Engineer: The target is an anti-sigma factor antagonist from Streptosporangiaceae: MDPLHLTTSHRDGTVTVAVSGELDIATTELLRSHLLTLLREACGAPQASMIIEVSRLSFIDAAGLGILISVYNHAQRQHTPLRIAGVPPAMRRLLRITGLDGRLA

The starting nanobody, numbered sequentially, is: QVQLVESGGGLVQPGGSLRLSCAASGFTVSTSIMTWVRQAPGKGPEWIAVILGNNVINRTDSTKGRFTISRDNAKNTLYLQMTSLKPEDTALYYCAKYLAVGGDGLREYRGPGTQVTVSS

Modelled complex:
Amino acid sequence: MDPLHLTTSHRDGTVTVAVSGELDIATTELLRSHLLTLLREACGAPQASMIIEVSRLSFIDAAGLGILISVYNHAQRQHTPLRIAGVPPAMRRLLRITGLDGRLA
Amino acid sequence: QVQLVESGGGLVQPGGSLRLSCAASGFTVSTSIMTWVRQAPGKGPEWIAVILGNNVINRTDSTKGRFTISRDNAKNTLYLQMTSLKPEDTALYYCAKYLAVGGDGLREYRGPGTQVTVSS
Repeated sequence: MDPLHLTTSHRDGTVTVAVSGELDIATTELLRSHLLTLLREACGAPQASMIIEVSRLSFIDAAGLGILISVYNHAQRQHTPLRIAGVPPAMRRLLRITGLDGRLA
Repeated sequence: QVQLVESGGGLVQPGGSLRLSCAASGFTVSTSIMTWVRQAPGKGPEWIAVILGNNVINRTDSTKGRFTISRDNAKNTLYLQMTSLKPEDTALYYCAKYLAVGGDGLREYRGPGTQVTVSS
């Protein structure tokens, strides 16, 4: 019912991807490919950074959370700062109880 | 009817190994956020490990890499392989499934747990 929607903006070397709707196994590939493309474009740029803004996410499952972690790890390997912003309360609790809050937030 | 049933606990000597199982029904383990949690007597719950999509895993530092989460999708079963067990690992171990809905809804489904006792 709540389709996945992505909005991408650039400001001062930071690319922000705002994610709204439902992030699940049916929609994760769209997000993954978009984020990896942006990370590839940022590779080797010392001022580049990325924000994944998730305040409008309405649903997330294991596939969705797995993609966010995978992209974060990719960014770490290429030394591009990446953080997830606007985390809803339920998702923040989930990150805390799964040990992921210090990594992503 | 989400149901989780743990097994494989028991009494083991320090240095020993155990594999815990969590048989799931009423949902699919491979598409769920699945964790192992332990609770020692008189203490609060301590998260141990999580497995996500594409086999993305996170583990607590407190077990120093001695515990490994895995799953068998064909059997719809979650596992915790424990090695080099120590007396401080004595606890009730349970698996849990989490679902986040809306901005504020977190649902937890957990099993009754299986007791692991490590003593010389």

Analyst: All structures and binding effects here are computed, not measured, and may be mistaken.

Engineer: What does N55Y/A100P do? In the binder, CDR2's Asn55 has no steady partner, and CDR3's Ala100 grazes target Phe59, Ile60, Ala90 and Leu94.

Analyst: Computed binding goes up, making this the current lead. Tyr55 meets target Gly66, Ile69 and Ser70, and Pro100 meets target Asp61. The pose shifts, and binder Arg59 hydrogen-bonds to target Ile97's backbone. Added packing probably helps, though neither mutation can be credited alone.

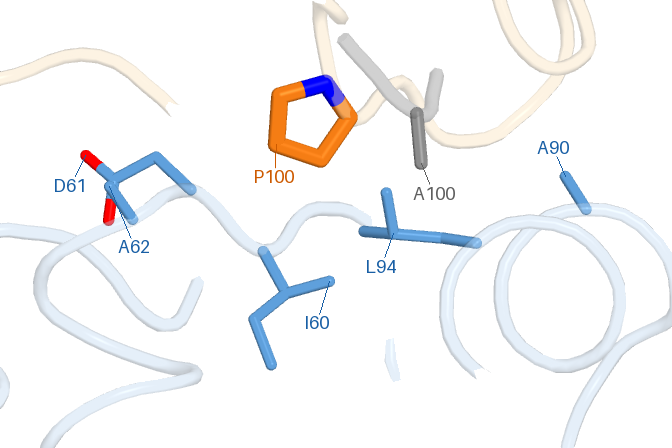
A100P (old side chain gray, new orange) with target Ile60, Asp61, Ala62, Ala90 and Leu94 in blue. Here and below, any dashes link polar atoms that lie close in one sampled model; the description keeps to bonds found in a majority of the models.

Engineer: And I57E/G102R? Binder Ile57 rests on target Leu100, while Gly102 brushes target Ser58.

Analyst: Both are carried forward, as computed binding goes up. Glu57 forms a salt bridge with target Arg103. Arg102 forms another with target Glu22 and lies against target Phe59. Pairing opposite charges is the likely benefit.

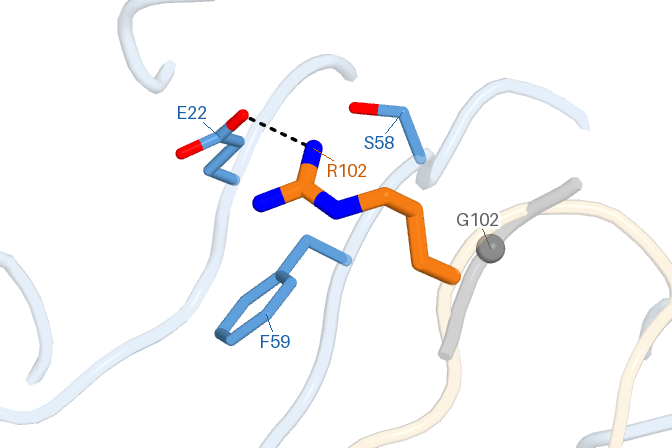
G102R with target Glu22, Ser58 and Phe59.

Engineer: Binder Tyr98, in CDR3, covers target Leu94 and Ile97. What about Y98D?

Analyst: Computed binding goes down sharply. No reliable pose emerges, but burying a charge against those hydrophobic residues would plausibly be costly.

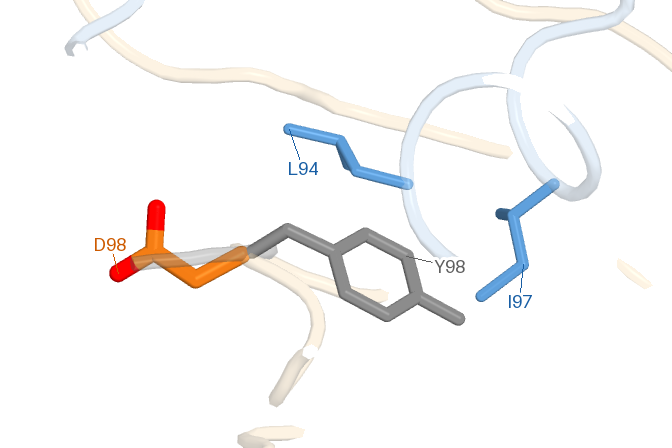
Y98D laid onto the earlier pose, with target Leu94 and Ile97.

Engineer: How does Y55E/R59V fare? Binder Tyr55 now touches target Ile69 and Leu100. Arg59, also in CDR2, hydrogen-bonds to the target backbone at Arg96 and Ile97 and lies along Ile97, Thr98 and Gly99.

Analyst: Computed binding goes down. Glu55 hydrogen-bonds to target Ser70, Val59 finds no lasting contact, and binder Glu57 loses its salt bridge. Lost packing and lost polar bonds could both contribute.

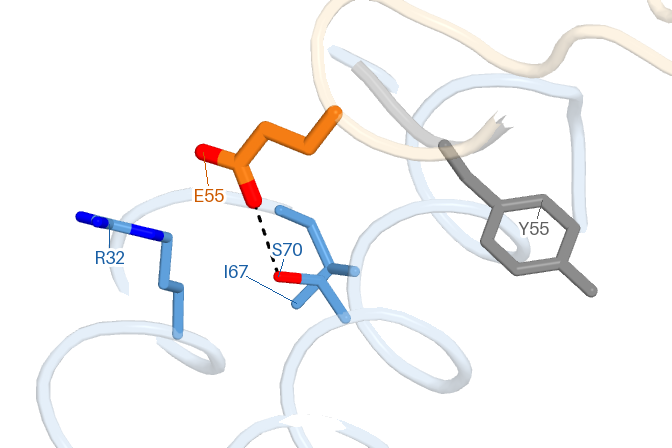
Y55E with target Arg32, Ile67 and Ser70, the old binder laid onto the new pose.

Engineer: What if that backbone-binding arginine changes alone, with R59I?

Analyst: That sends computed binding far down. Ile59 touches target Thr98, but its side chain cannot donate hydrogen bonds. Binder Tyr55 and Val101 also lose target Leu100 and Leu94, respectively, so the cost may extend beyond one position.

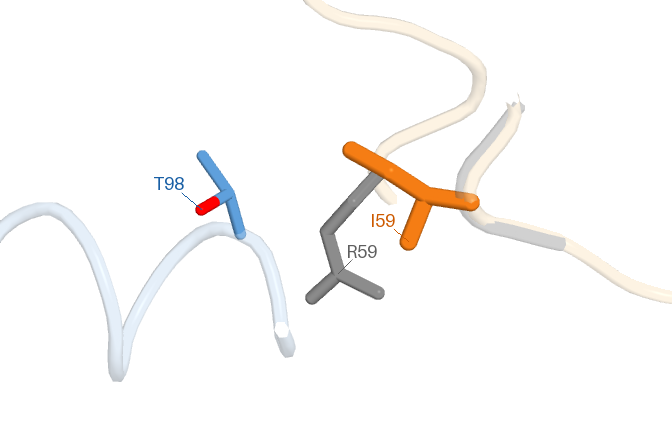
R59I with target Thr98, the old binder laid onto the new pose.

Engineer: T31Q/R59H changes the same arginine plus CDR1's Thr31, which grazes target Ala62. What happens?

Analyst: Computed binding goes down. Gln31 stays just as marginal, and His59 holds no steady contact, perhaps being too short to reach the target backbone.

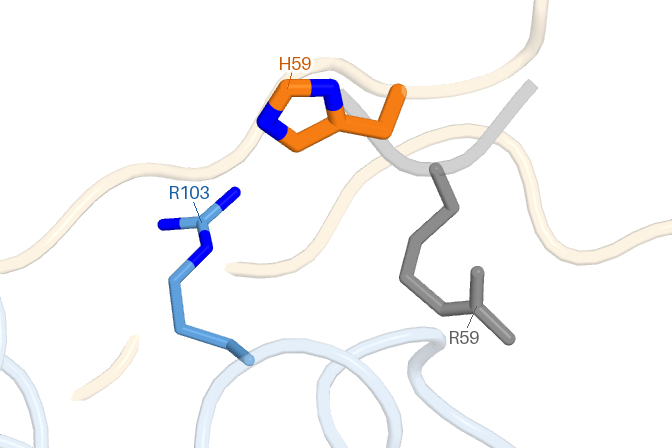
R59H with target Arg103, the old binder laid onto the new pose.

Engineer: And T31L/R59V, at those same positions?

Analyst: Computed binding is about level with the current lead, which stays. Leu31 grazes target Ala62, Val59 skims target Ile97 through Gly99, and binder Tyr55 gains a hydrogen bond to target Arg103. The contacts don't clearly explain why losing arginine is tolerated here.

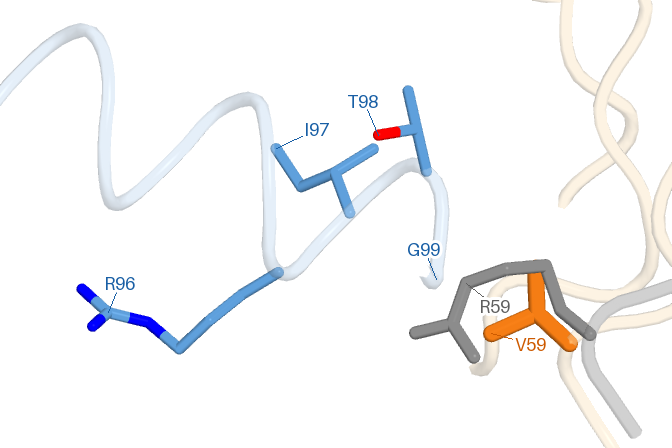
R59V with target Arg96, Ile97, Thr98 and Gly99.

Engineer: CDR2's Val50 sits against target Thr98. What does V50Y give?

Analyst: Computed binding goes down steeply. Tyr50 still meets target Thr98, but binder Tyr55 loses target Leu100. The bulky ring probably crowds a space suited to valine.

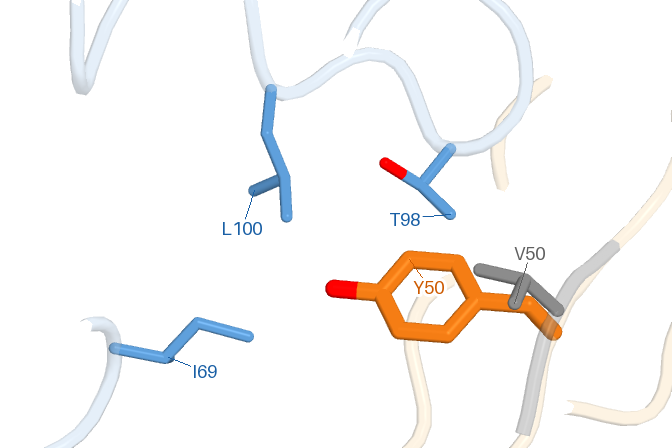
V50Y with target Ile69, Thr98 and Leu100.

Engineer: What about V50N/Y55S, replacing that valine and the ring on target Ile69 and Leu100?

Analyst: For this candidate, computed binding goes down. Asn50 keeps target Thr98, Ser55 loses steady contact, and CDR1's Ile33 trades target Ala62 for Leu65 and Thr98. Small polar side chains likely cover this hydrophobic patch poorly.

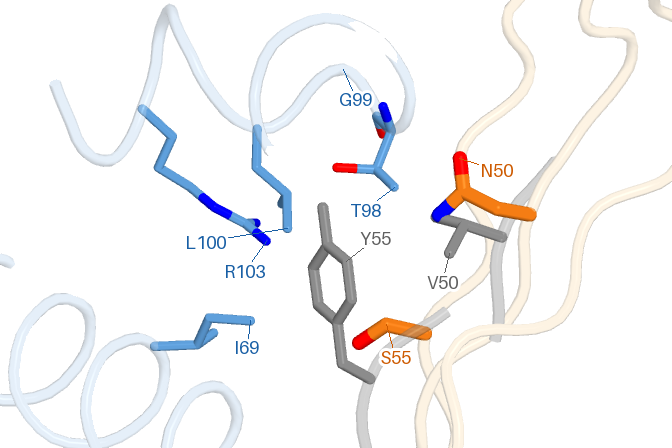
V50N/Y55S with target Ile69, Thr98, Gly99, Leu100 and Arg103.

Engineer: How does R59N do, where the binder's arginine bonds to the target backbone?

Analyst: It takes computed binding down. Asn59 only brushes target Thr98 and Gly99, suggesting that polarity without reach is insufficient. Binder Tyr55 again bonds to target Arg103, so that bond doesn't guarantee compensation.

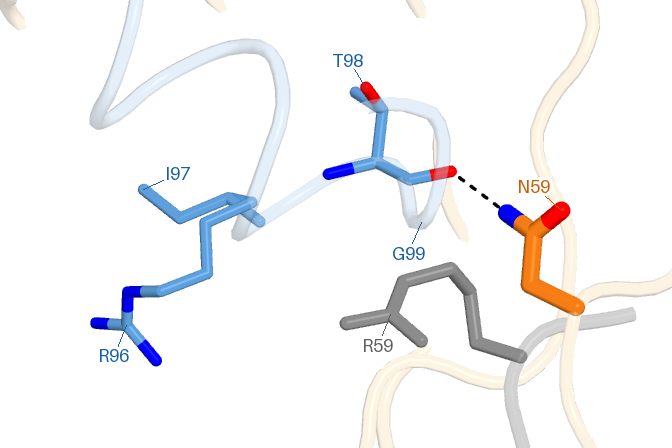
R59N with target Arg96, Ile97, Thr98 and Gly99.

Engineer: And T35S/Y55W? CDR1's Thr35 lightly touches target Ile97, while Tyr55 covers target Ile69 and Leu100.

Analyst: Computed binding goes down. Ser35 has no stable partner, while Trp55 keeps both of tyrosine's and adds target Arg103. The larger ring may fit awkwardly, or threonine may be missed; the contacts don't settle it.

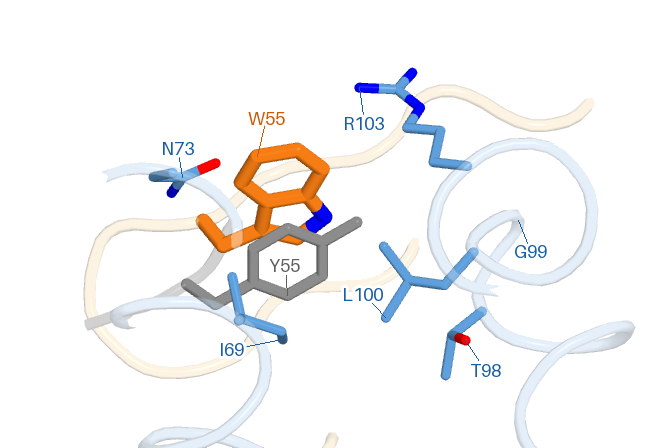
Y55W with target residues including Ile69, Leu100 and Arg103.

Engineer: L52V/Y55R alters that tyrosine and CDR2's Leu52, which leans on target Ala62 and Leu65. What follows?

Analyst: Computed binding goes down a long way. Val52 and Arg55 both touch target Ile69, but their positions' other contacts disappear. Arg55 also sits near target Arg103, so repulsion probably compounds the lost packing.

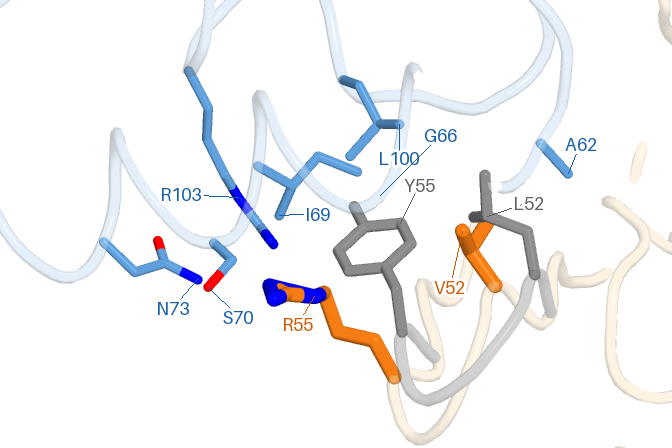
L52V/Y55R with target residues including Ala62, Ile69, Leu100 and Arg103.

Engineer: What about R59D/L106W? Besides the backbone-binding arginine, it replaces CDR3's Leu106, which contacts target Arg93 and Leu94.

Analyst: Here computed binding goes down. Trp106 adds target Ile97, and binder Arg102 gains a salt bridge to target Asp24. However, Asp59 disengages, and binder Val101 loses target Ala90 and Ile60, including a backbone hydrogen bond. Those losses seem to outweigh the gains.

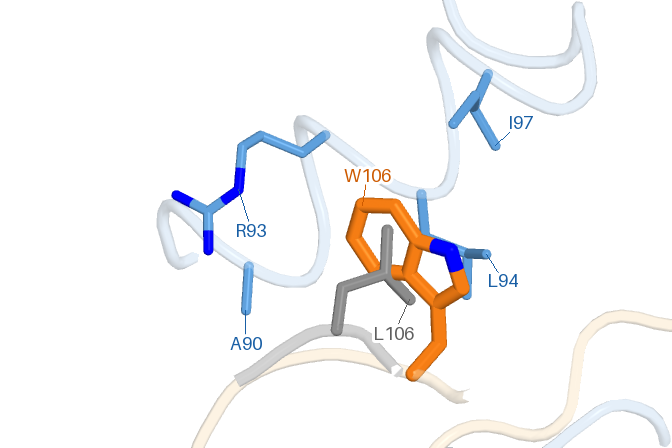
L106W with target Ala90, Arg93, Leu94 and Ile97.

Engineer: And Y98N/G105D, in CDR3? Tyr98 covers target Leu94 and Ile97, and Gly105 skims target Ala90.

Analyst: Computed binding is essentially unchanged, so the current lead stands. Asn98 keeps target Leu94, Asp105 remains peripheral, and binder Tyr55 gains target Thr98. This suggests Y98D suffers more from its charge than from losing the ring.

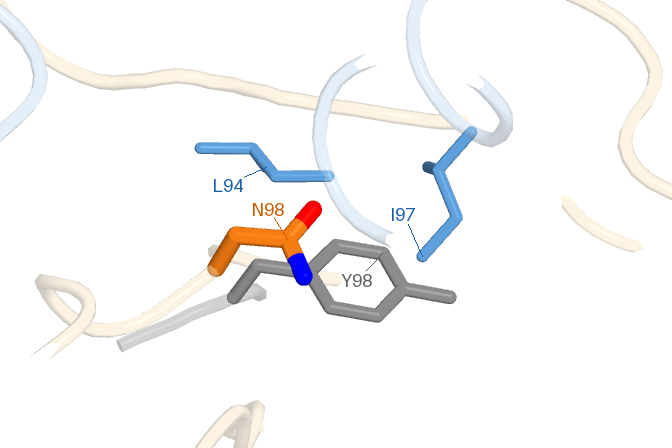
Y98N with target Leu94 and Ile97.

Engineer: CDR3's Leu99 makes no consistent target contact. What does L99G do?

Analyst: Computed binding goes up greatly, and this candidate becomes the current lead. Gly99 has no steady contact either. Binder Ile33 gains target Leu65, Tyr55 gains target Thr98, and Tyr98 loses target Leu94. Glycine may let the loop settle more comfortably, but contacts alone don't explain so large an effect.

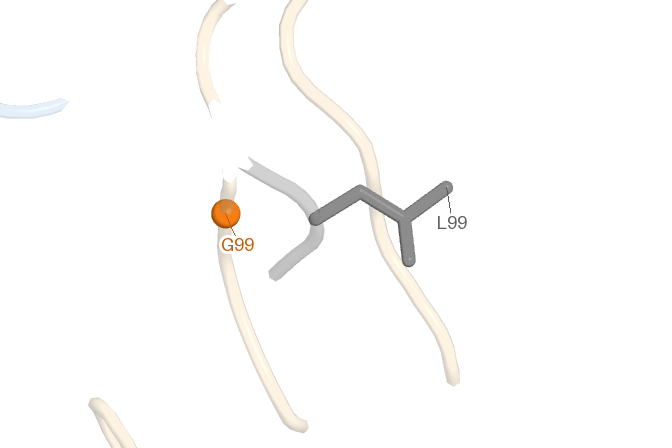
L99G, with no target residue close enough to draw.

Engineer: How about Y55F? Binder Tyr55 now touches target Ile69, Thr98 and Leu100 and hydrogen-bonds to that threonine's backbone.

Analyst: Computed binding holds about steady, and tyrosine stays. Phe55 keeps target Ile69 and Leu100 without the hydrogen bond, so the ring apparently matters more than its hydroxyl.

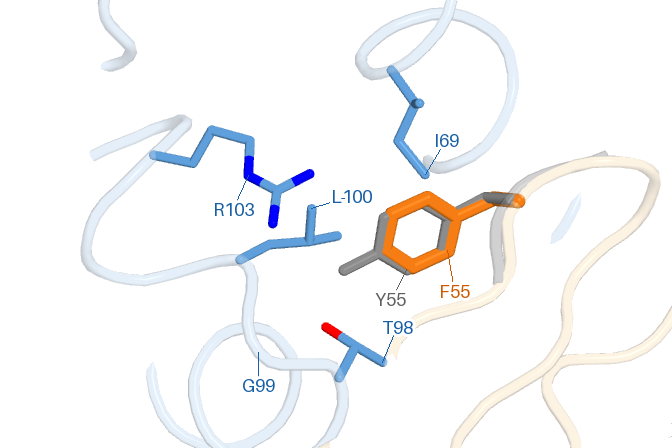
Y55F with target Ile69, Thr98, Gly99, Leu100 and Arg103.

Engineer: Which candidate is best overall?

Analyst: N55Y/I57E/L99G/A100P/G102R, with computed binding far above the start: QVQLVESGGGLVQPGGSLRLSCAASGFTVSTSIMTWVRQAPGKGPEWIAVILGNYVENRTDSTKGRFTISRDNAKNTLYLQMTSLKPEDTALYYCAKYGPVRGDGLREYRGPGTQVTVSS

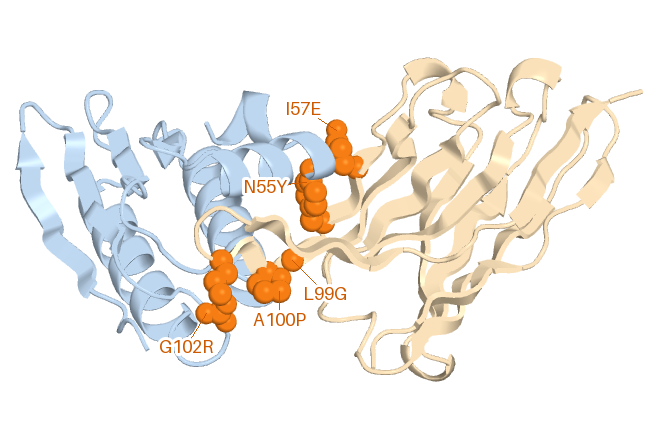
The final complex, target pale blue and binder pale orange, with side chains differing from the start as orange spheres.

Engineer: What does this target want from a binder?

Analyst: The predictions favor hydrophobic cover for its helices, from binder Ile33, Trp47, Leu52 and Leu106, a compact Val50, tyrosine or phenylalanine at 55, and an uncharged residue at 98. Around that, they favor binder Glu57 and Arg102 opposite target Arg103 and Glu22, and a long Arg59 reaching the target backbone. In CDR3, they prefer Gly99, alongside Pro100 and the backbone hydrogen bonds of Val101 and Gly103.

They disfavor bulk at binder position 50, aspartate at 98 and most replacements of Arg59. Charged, small or oversized residues at 55 also look unfavorable, though that evidence comes only from paired mutations.